# Mutating a nanobody against an iron-sulfur cluster assembly protein

The starting design is a 119-residue nanobody that sits against loops and helices of an iron-sulfur cluster assembly protein from a Candidatus Bathyarchaeota archaeon. All structures and binding outcomes here are computed predictions, not assay results.

Target: MPVDESKLSEEERIVYNALKDIRDPELGFSIVEAGFIDEVKVEDGRARIIYHLSAPFCPPIFALQIGLDIKHKLHSLPFIRESEVILVDHWQSEEINKAIRDYKP

Starting design: QVQLQESGGGLVQAGGSLRLSCAASGSVSSDFVYGWYRQAPGKLRELVAAIFSERETYYADSVKGRFTISRDNAKNTVYLQMNSLKAEDTAVYYCNAHSGDIFILDYYWGQGTQVTVSS

The predicted pose of the binder on its target:
């Protein structure tokens, strides 16, 4: 489900726009323009991003790289203190999400 | 370390059928996920079908019910049976293989085979 930009708060809009710079490491398209971002929430300096890929069997190393790129981008913003980046609809999402949680940007 | 060779492409009339093969050689793993991707002129490459096992497959919505992916582990070969072909299926079809390892890039492409569907 694509994010409805009209319902984003000001901080959520800043985050969403920042995510537009993140490219699929395999094919080079913007993950935002491809519709991979399912949720952008920001509250009290805590960001939550939910994302998916084009298919559940996409190479897991690229799925992980995207999640790490999102986390890194979030922590480049001055109002973000904590982040939760969650991959959905991938056959190895549990292991990938554990790696994302453990990554310190 | 792993080579993928596609075959079976060609010219076919709309409504027809074609079967693509992808032979894998080298340091092939039984745990590889194989996929068929396609790229039409002026478009981004897209995943068409993928297979981890005979019961764990994926199909893009545009090909469901028309295409079937299968594999023969003894021959390290993956097939794409394409039925009820449409002009929109015209593309270069690429075989891909990757391991399920999240930390190691183990990711291979074939050179592609042209499929052209005429009306």
């Amino acid at each position: 489900m694509p994010v409805d930009e009209s319902k984003l708060s000001e901080e959520e809009r800043i985050v969403y726009n920042a995510l537009k710079d993140i490219r699929d490491p395999e094919l080079g398209f913007s993950i935002v323009e491809a519709g991979f971002i399912d949720e952008v929430k920001v509250e009290d300096g805590r960001a939550r991003i939910i994302y998916h890929l084009s298919a559940p069997f996409c190479p897991p190393i690229f799925a992980l790289q995207i999640g790490l790129d999102i986390k890194h981008k979030l922590h480049s913003l001055p109002f973000i203190r904590e982040s939760e980046v969650i991959l959905v609809d991938h056959w190895q999402s549990e292991e990938i999400n554990k790696a994302i949680r453990d990554y310190k940007p | 370390q792993v080579q993928l060779q596609e075959s079976g492409g060609g010219l076919v009339q709309a409504g027809g059928s074609l079967r693509l093969s992808c032979a894998a050689s080298g340091s092939v793993s039984s745990d590889f996920v194989y996929g068929w991707y396609r790229q039409a002129p002026g478009k981004l490459r897209e995943l068409v079908a993928a297979i981890f096992s005979e019961r764990e497959t994926y199909y893009a919505d545009s090909v469901k019910g028309r295409f079937t992916i299968s594999r023969d582990n003894a021959k390290n070969t993956v097939y794409l049976q394409m039925n009820s072909l449409k002009a929109e299926d015209t593309a270069v079809y690429y075989c891909n293989a990757h391991s399920g390892d999240i930390f190691i890039l183990d990711y291979y492409w074939g050179q592609g085979t042209q499929v052209t569907v005429s009306s």

Numbering is sequential along each chain, and residues are the binder's unless marked as the target's.

V33 in CDR1 and A50, F52, E56 and Y58 in CDR2 gather around target F57, with V33 and F52 also touching target W91. In CDR3, H98, G100 and Y107 make hydrogen bonds, while I102, F103 and L105 cover a largely hydrophobic helical surface. Each candidate is compared with the incumbent, the best design so far.

## F52N + G100S

With F52N + G100S, would the binder hold the target more firmly?

Prediction: Yes, more firmly, and both mutations are kept. N52 retains the phenylalanine's contacts with target F57 and W91. S100 preserves the backbone hydrogen bond to target Q92 and adds packing against target W91, while framework L44 leaves target F29. The added packing may help, but neither mutation is tested alone.

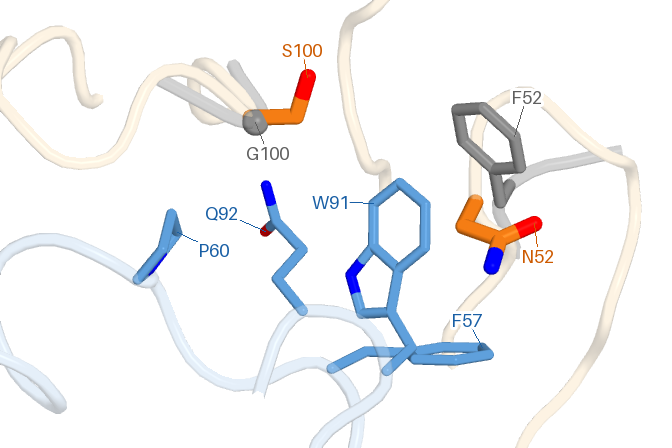
G100S and F52N near target F57, P60, W91 and Q92, with old side chains gray, new ones orange and target residues blue. Here and below, any dashes link polar atoms that lie close in one sampled model; some don't hold up in repeat predictions, and the text doesn't count them.

## V33R + F103I + L105I

Does V33R + F103I + L105I strengthen binding?

Prediction: No, binding gets far weaker. In the incumbent, V33 grazes target F57 and W91, F103 meets target L64, and L105 meets target I61 and F62. The candidate cannot be placed reliably, so its contacts offer no explanation.

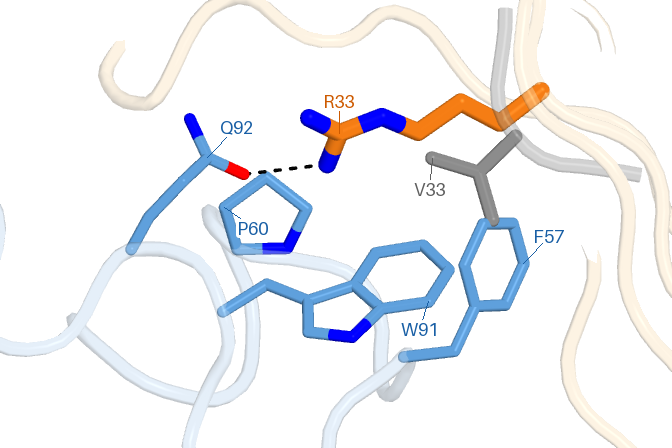
V33R near target F57 and W91.

## F103W

Does F103W compromise binding?

Prediction: It doesn't; it strengthens it, and W103 joins the incumbent. The phenylalanine rests on target L64, whereas tryptophan reaches target A99 too. Its larger ring probably spans these helical residues better.

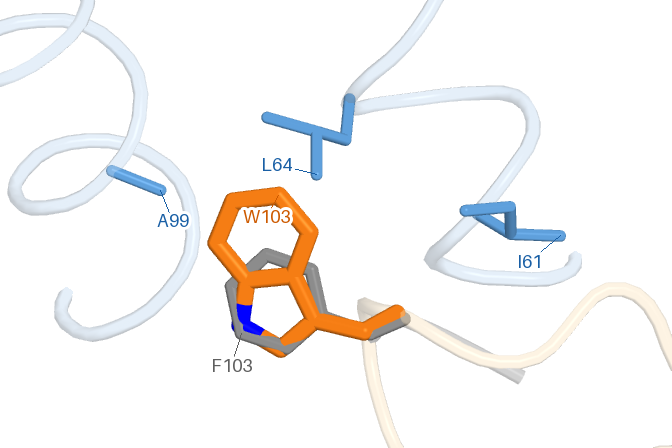
F103W near target I61, L64 and A99.

## F32M + L105F

How does F32M + L105F affect the bound state?

Prediction: The bound state is destabilised. Position 32 makes no consistent target contact in either form, and F105 touches target I61 and F62 just as leucine does. The contacts leave the loss unexplained.

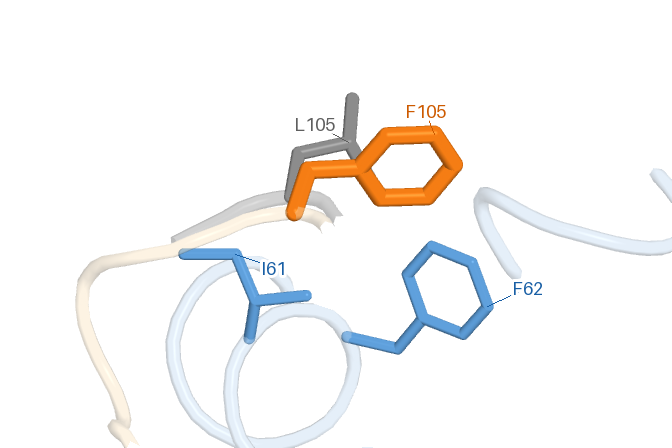
L105F near target I61 and F62.

## V33Y + E56V

Could V33Y + E56V cost the binder some grip?

Prediction: Yes, the grip loosens. Y33 keeps target W91 but trades target F57 for a hydrogen bond to target Q92. Position 56, previously peripheral, settles against target W91. H98 regains its starting hydrogen bond, yet N52 loses target F57 and S100 loses target W91. The bulky tyrosine may be displacing its neighbours.

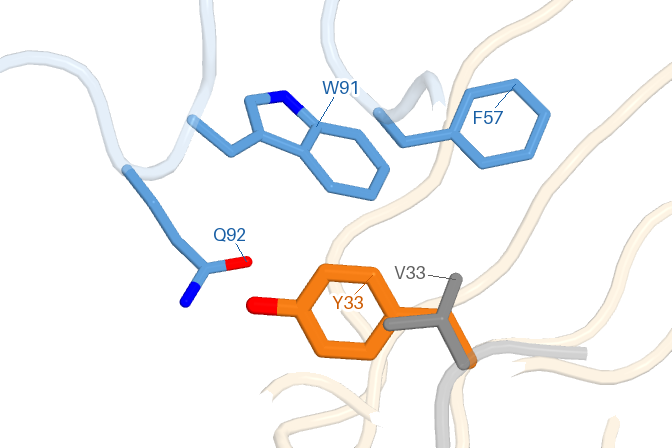
V33Y near target F57, W91 and Q92.

## A50M

Does the A50M variant lose or gain affinity relative to the incumbent?

Prediction: Neither, to any clear degree, so A50 stays. Methionine lies against target F57 as alanine does. E54 gains packing with target W91 and H98 bonds to the backbone of target F57, without evident benefit.

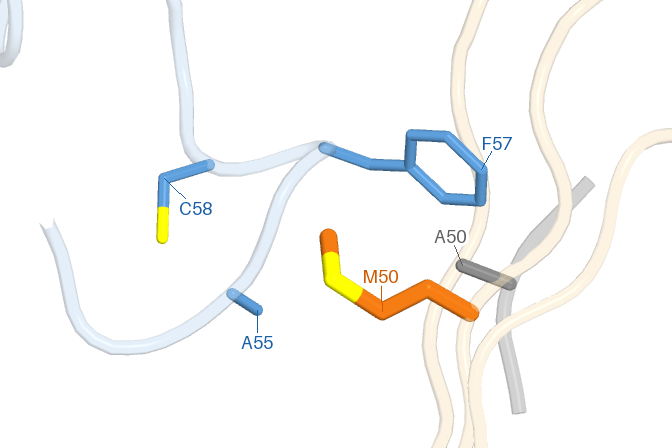
A50M near target A55, F57 and C58.

## N52M + E54L + I102V

Would N52M + E54L + I102V give a firmer hold?

Prediction: No, a much looser one. Positions 52 and 54 both lose touch with target W91, and the shorter V102 no longer reaches target P60. Although the H98 hydrogen bond appears, thinner packing plausibly outweighs it.

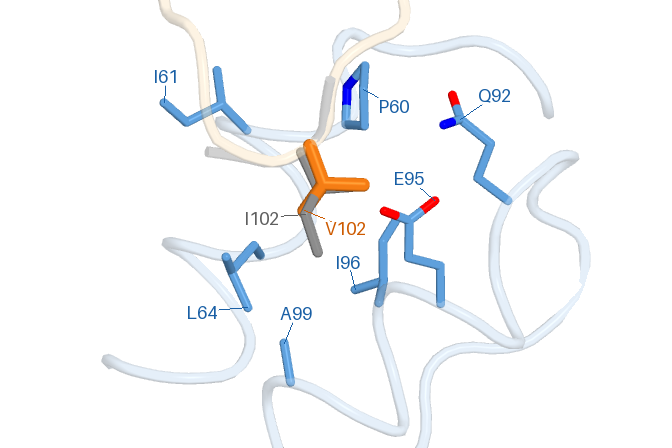
I102V near target P60, L64, E95 and I96.

## A50M + E54D

Does A50M + E54D strengthen the binder's hold?

Prediction: No, binding stays roughly level, and the incumbent stands. Position 50 still meets target F57, and aspartate, like glutamate, only brushes target W91. H98 gains its hydrogen bond, while I102 loses target L64.

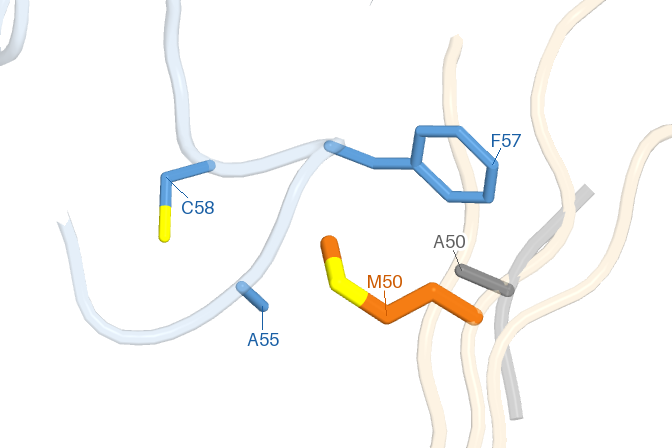
A50M beside target A55, F57 and C58.

## S99L

Is binding compromised by S99L?

Prediction: Yes, severely. Serine and leucine alike only skim target P60, so the effect seems indirect. N52 loses target F57, S100 loses target W91 and I102 loses target I96, although L47 and H98 gain contact with target F57. Leucine may shift CDR3 in this sequence context.

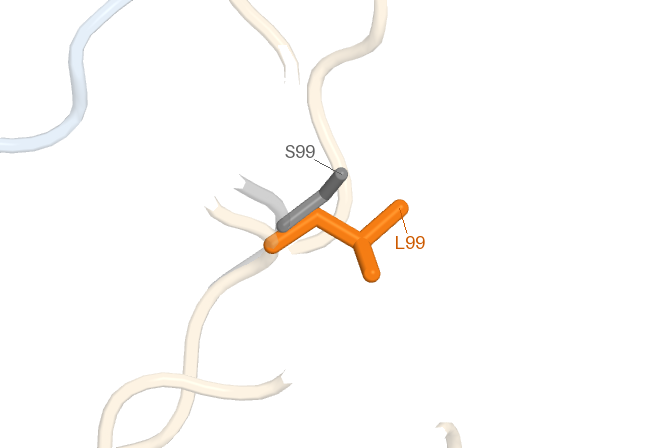
S99L, with no target residue close enough to draw.

## A50M + S99L + S100P

What does A50M + S99L + S100P do to the bound state?

Prediction: It is stabilised, and all three mutations carry forward. P100 keeps serine's packing on target W91 and backbone hydrogen bond to target Q92, and adds target P60. M50 stays on target F57, while L99 has no lasting contact. Framework Y37 now meets target E26 and L27, and Y58 bonds to the backbone of target S54.

Since A50M alone is neutral and S99L alone harmful, proline may be restraining the loop in a shape that accommodates leucine. S100P is not tested separately, so the credit belongs to the combination.

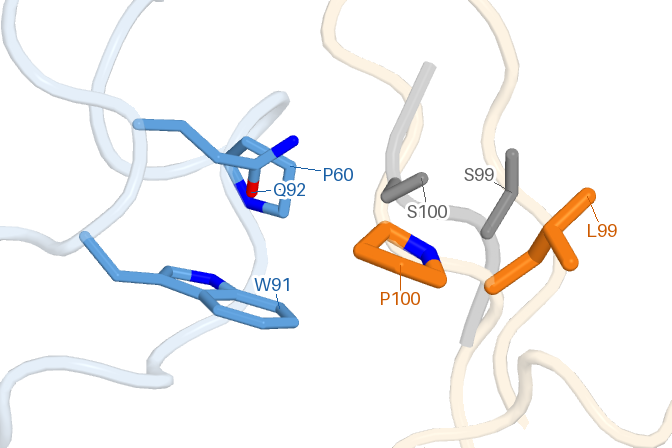
S100P and S99L with target P60, W91 and Q92.

## V33I + H98A + D101M

Could V33I + H98A + D101M cost some grip?

Prediction: Yes, the grip loosens greatly. I33 adds target F57 to its contact with target W91, and position 101 remains marginal. A98 still touches target P59 but cannot supply histidine's hydrogen bond to the backbone of target F57, a likely contributor to the loss.

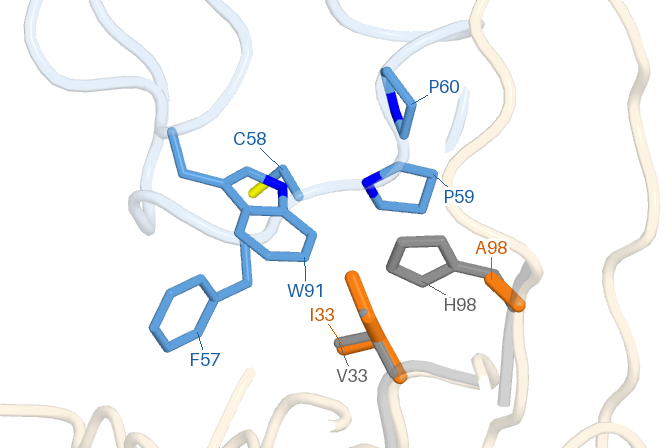
H98A and V33I near target F57, P59 and W91.

## Y58S + L105I

Does the Y58S + L105I variant lose or gain affinity?

Prediction: Neither appreciably, and it is not adopted. S58 keeps target P56 and F57 but gives up target A55 and the hydrogen bond to target S54. I105 keeps target F62 but loses target I61, while M50 gains target C58. The lost contacts appear dispensable or compensated.

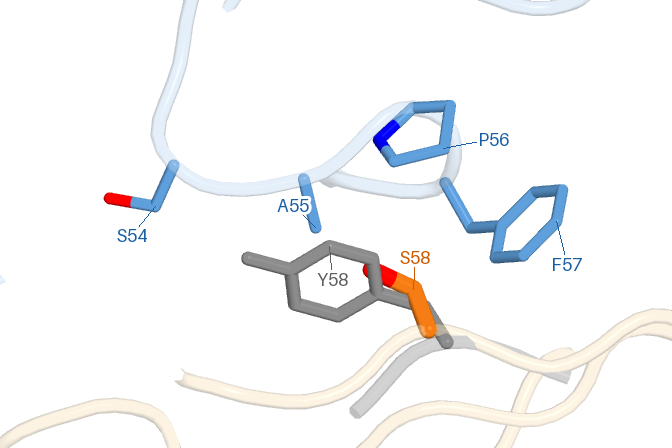
Y58S near target S54, A55, P56 and F57.

## M50V + H98I

Would the binder hold on more firmly with M50V + H98I?

Prediction: No, far less firmly. V50 keeps target F57 and adds target W91, but I98 loses the hydrogen bond to target F57 and scarcely reaches target P59. Y37 also parts from target E26, and V33 from target W91. Removing the polar ring at 98 is again a plausible cause.

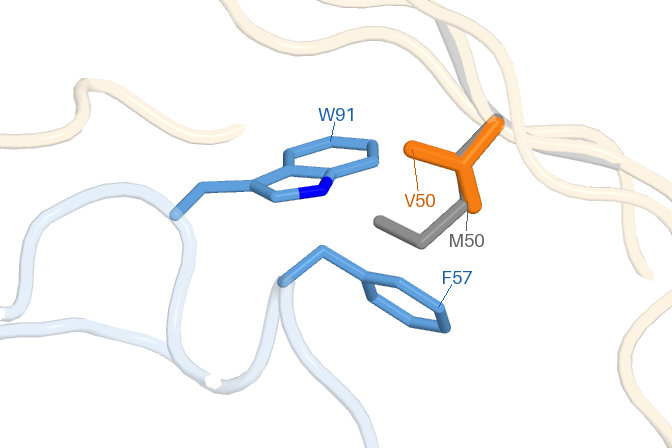
M50V near target F57 and W91, with the old binder overlaid on the new pose.

## P100I + I102V + W103L

Does P100I + I102V + W103L strengthen binding?

Prediction: No, binding gets much weaker. I100 gains target F57 and H90 but loses the backbone hydrogen bond to target Q92. V102 drops target E95, L103 leaves target L64 and A99, and L105 loses target F62. CDR3 seems to lose much of its purchase on the helices.

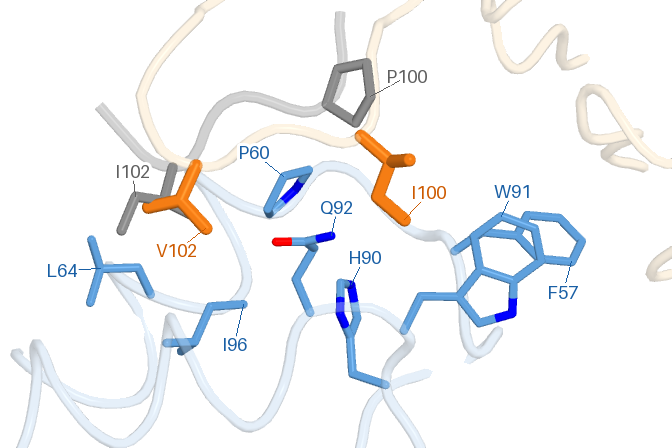
P100I and I102V near target P60, W91, Q92 and I96.

## H98Y + I104F

Does H98Y + I104F compromise binding?

Prediction: Yes, badly. Y98 keeps the hydrogen bond to target F57 and the packing on target P59, and adds target P60. Either residue at 104 only grazes target I61. These contacts do not account for the drop.

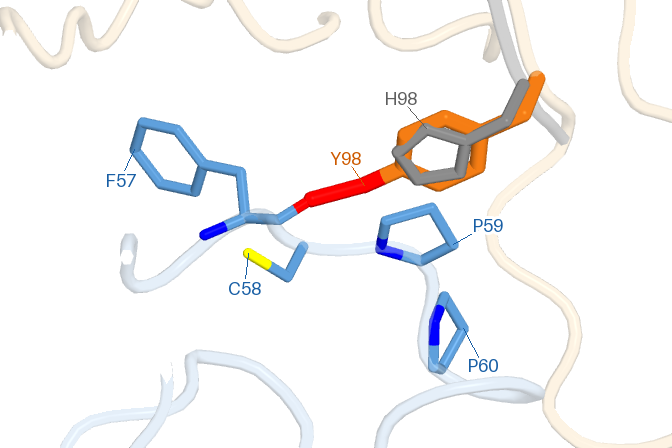
H98Y near target F57, C58, P59 and P60.

## H98Y

How does H98Y alone affect the bound state?

Prediction: It is destabilised, though less than with I104F added. Tyrosine again preserves histidine's contacts and adds target P60, so the cause is unclear; its longer ring may fit less comfortably. The comparison suggests that I104F does further harm alongside Y98.

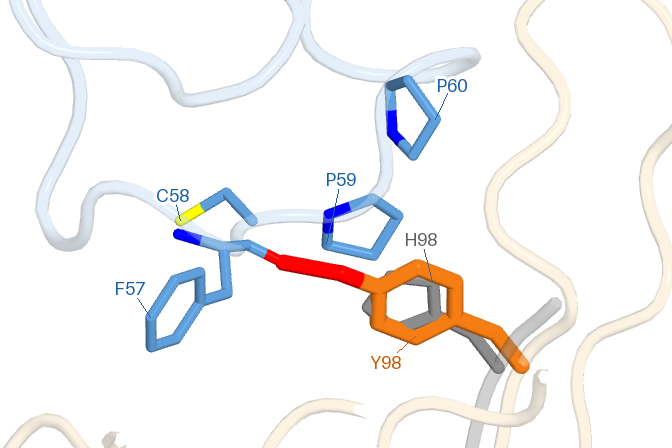
H98Y beside target F57, C58, P59 and P60.

## The final design and what the target wants

The best design carries A50M + F52N + S99L + G100P + F103W and is predicted to bind far better than the start, with a confidently modelled interface.

Final design: QVQLQESGGGLVQAGGSLRLSCAASGSVSSDFVYGWYRQAPGKLRELVAMINSERETYYADSVKGRFTISRDNAKNTVYLQMNSLKAEDTAVYYCNAHLPDIWILDYYWGQGTQVTVSS

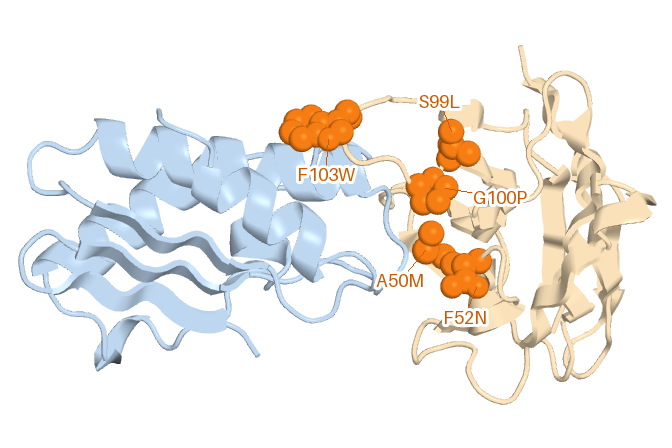
The whole final complex, with the target pale blue, the binder pale orange and side chains that differ from the start as orange spheres.

The predictions favor enclosing target F57 and W91, here with V33, M50, N52, E56 and Y58. Position 50 accepts alanine or methionine, and Y58S is tolerated together with L105I. Nearby, Y37 and Y107 hydrogen-bond to target E26.

In CDR3, they favor histidine at 98, bonding to the backbone of target F57, and proline at 100, packing against target P60 and W91 while its backbone bonds to target Q92. The helical surface suits hydrophobic side chains with enough reach: isoleucine at 102, tryptophan at 103 and an aliphatic residue at 105.

They disfavor replacing H98, even with a tyrosine that keeps its hydrogen bond, and introducing L99 without its accompanying mutations. Candidates that enlarge V33 or shrink positions 102 or 103 also fare worse, though that evidence comes only from combined mutations.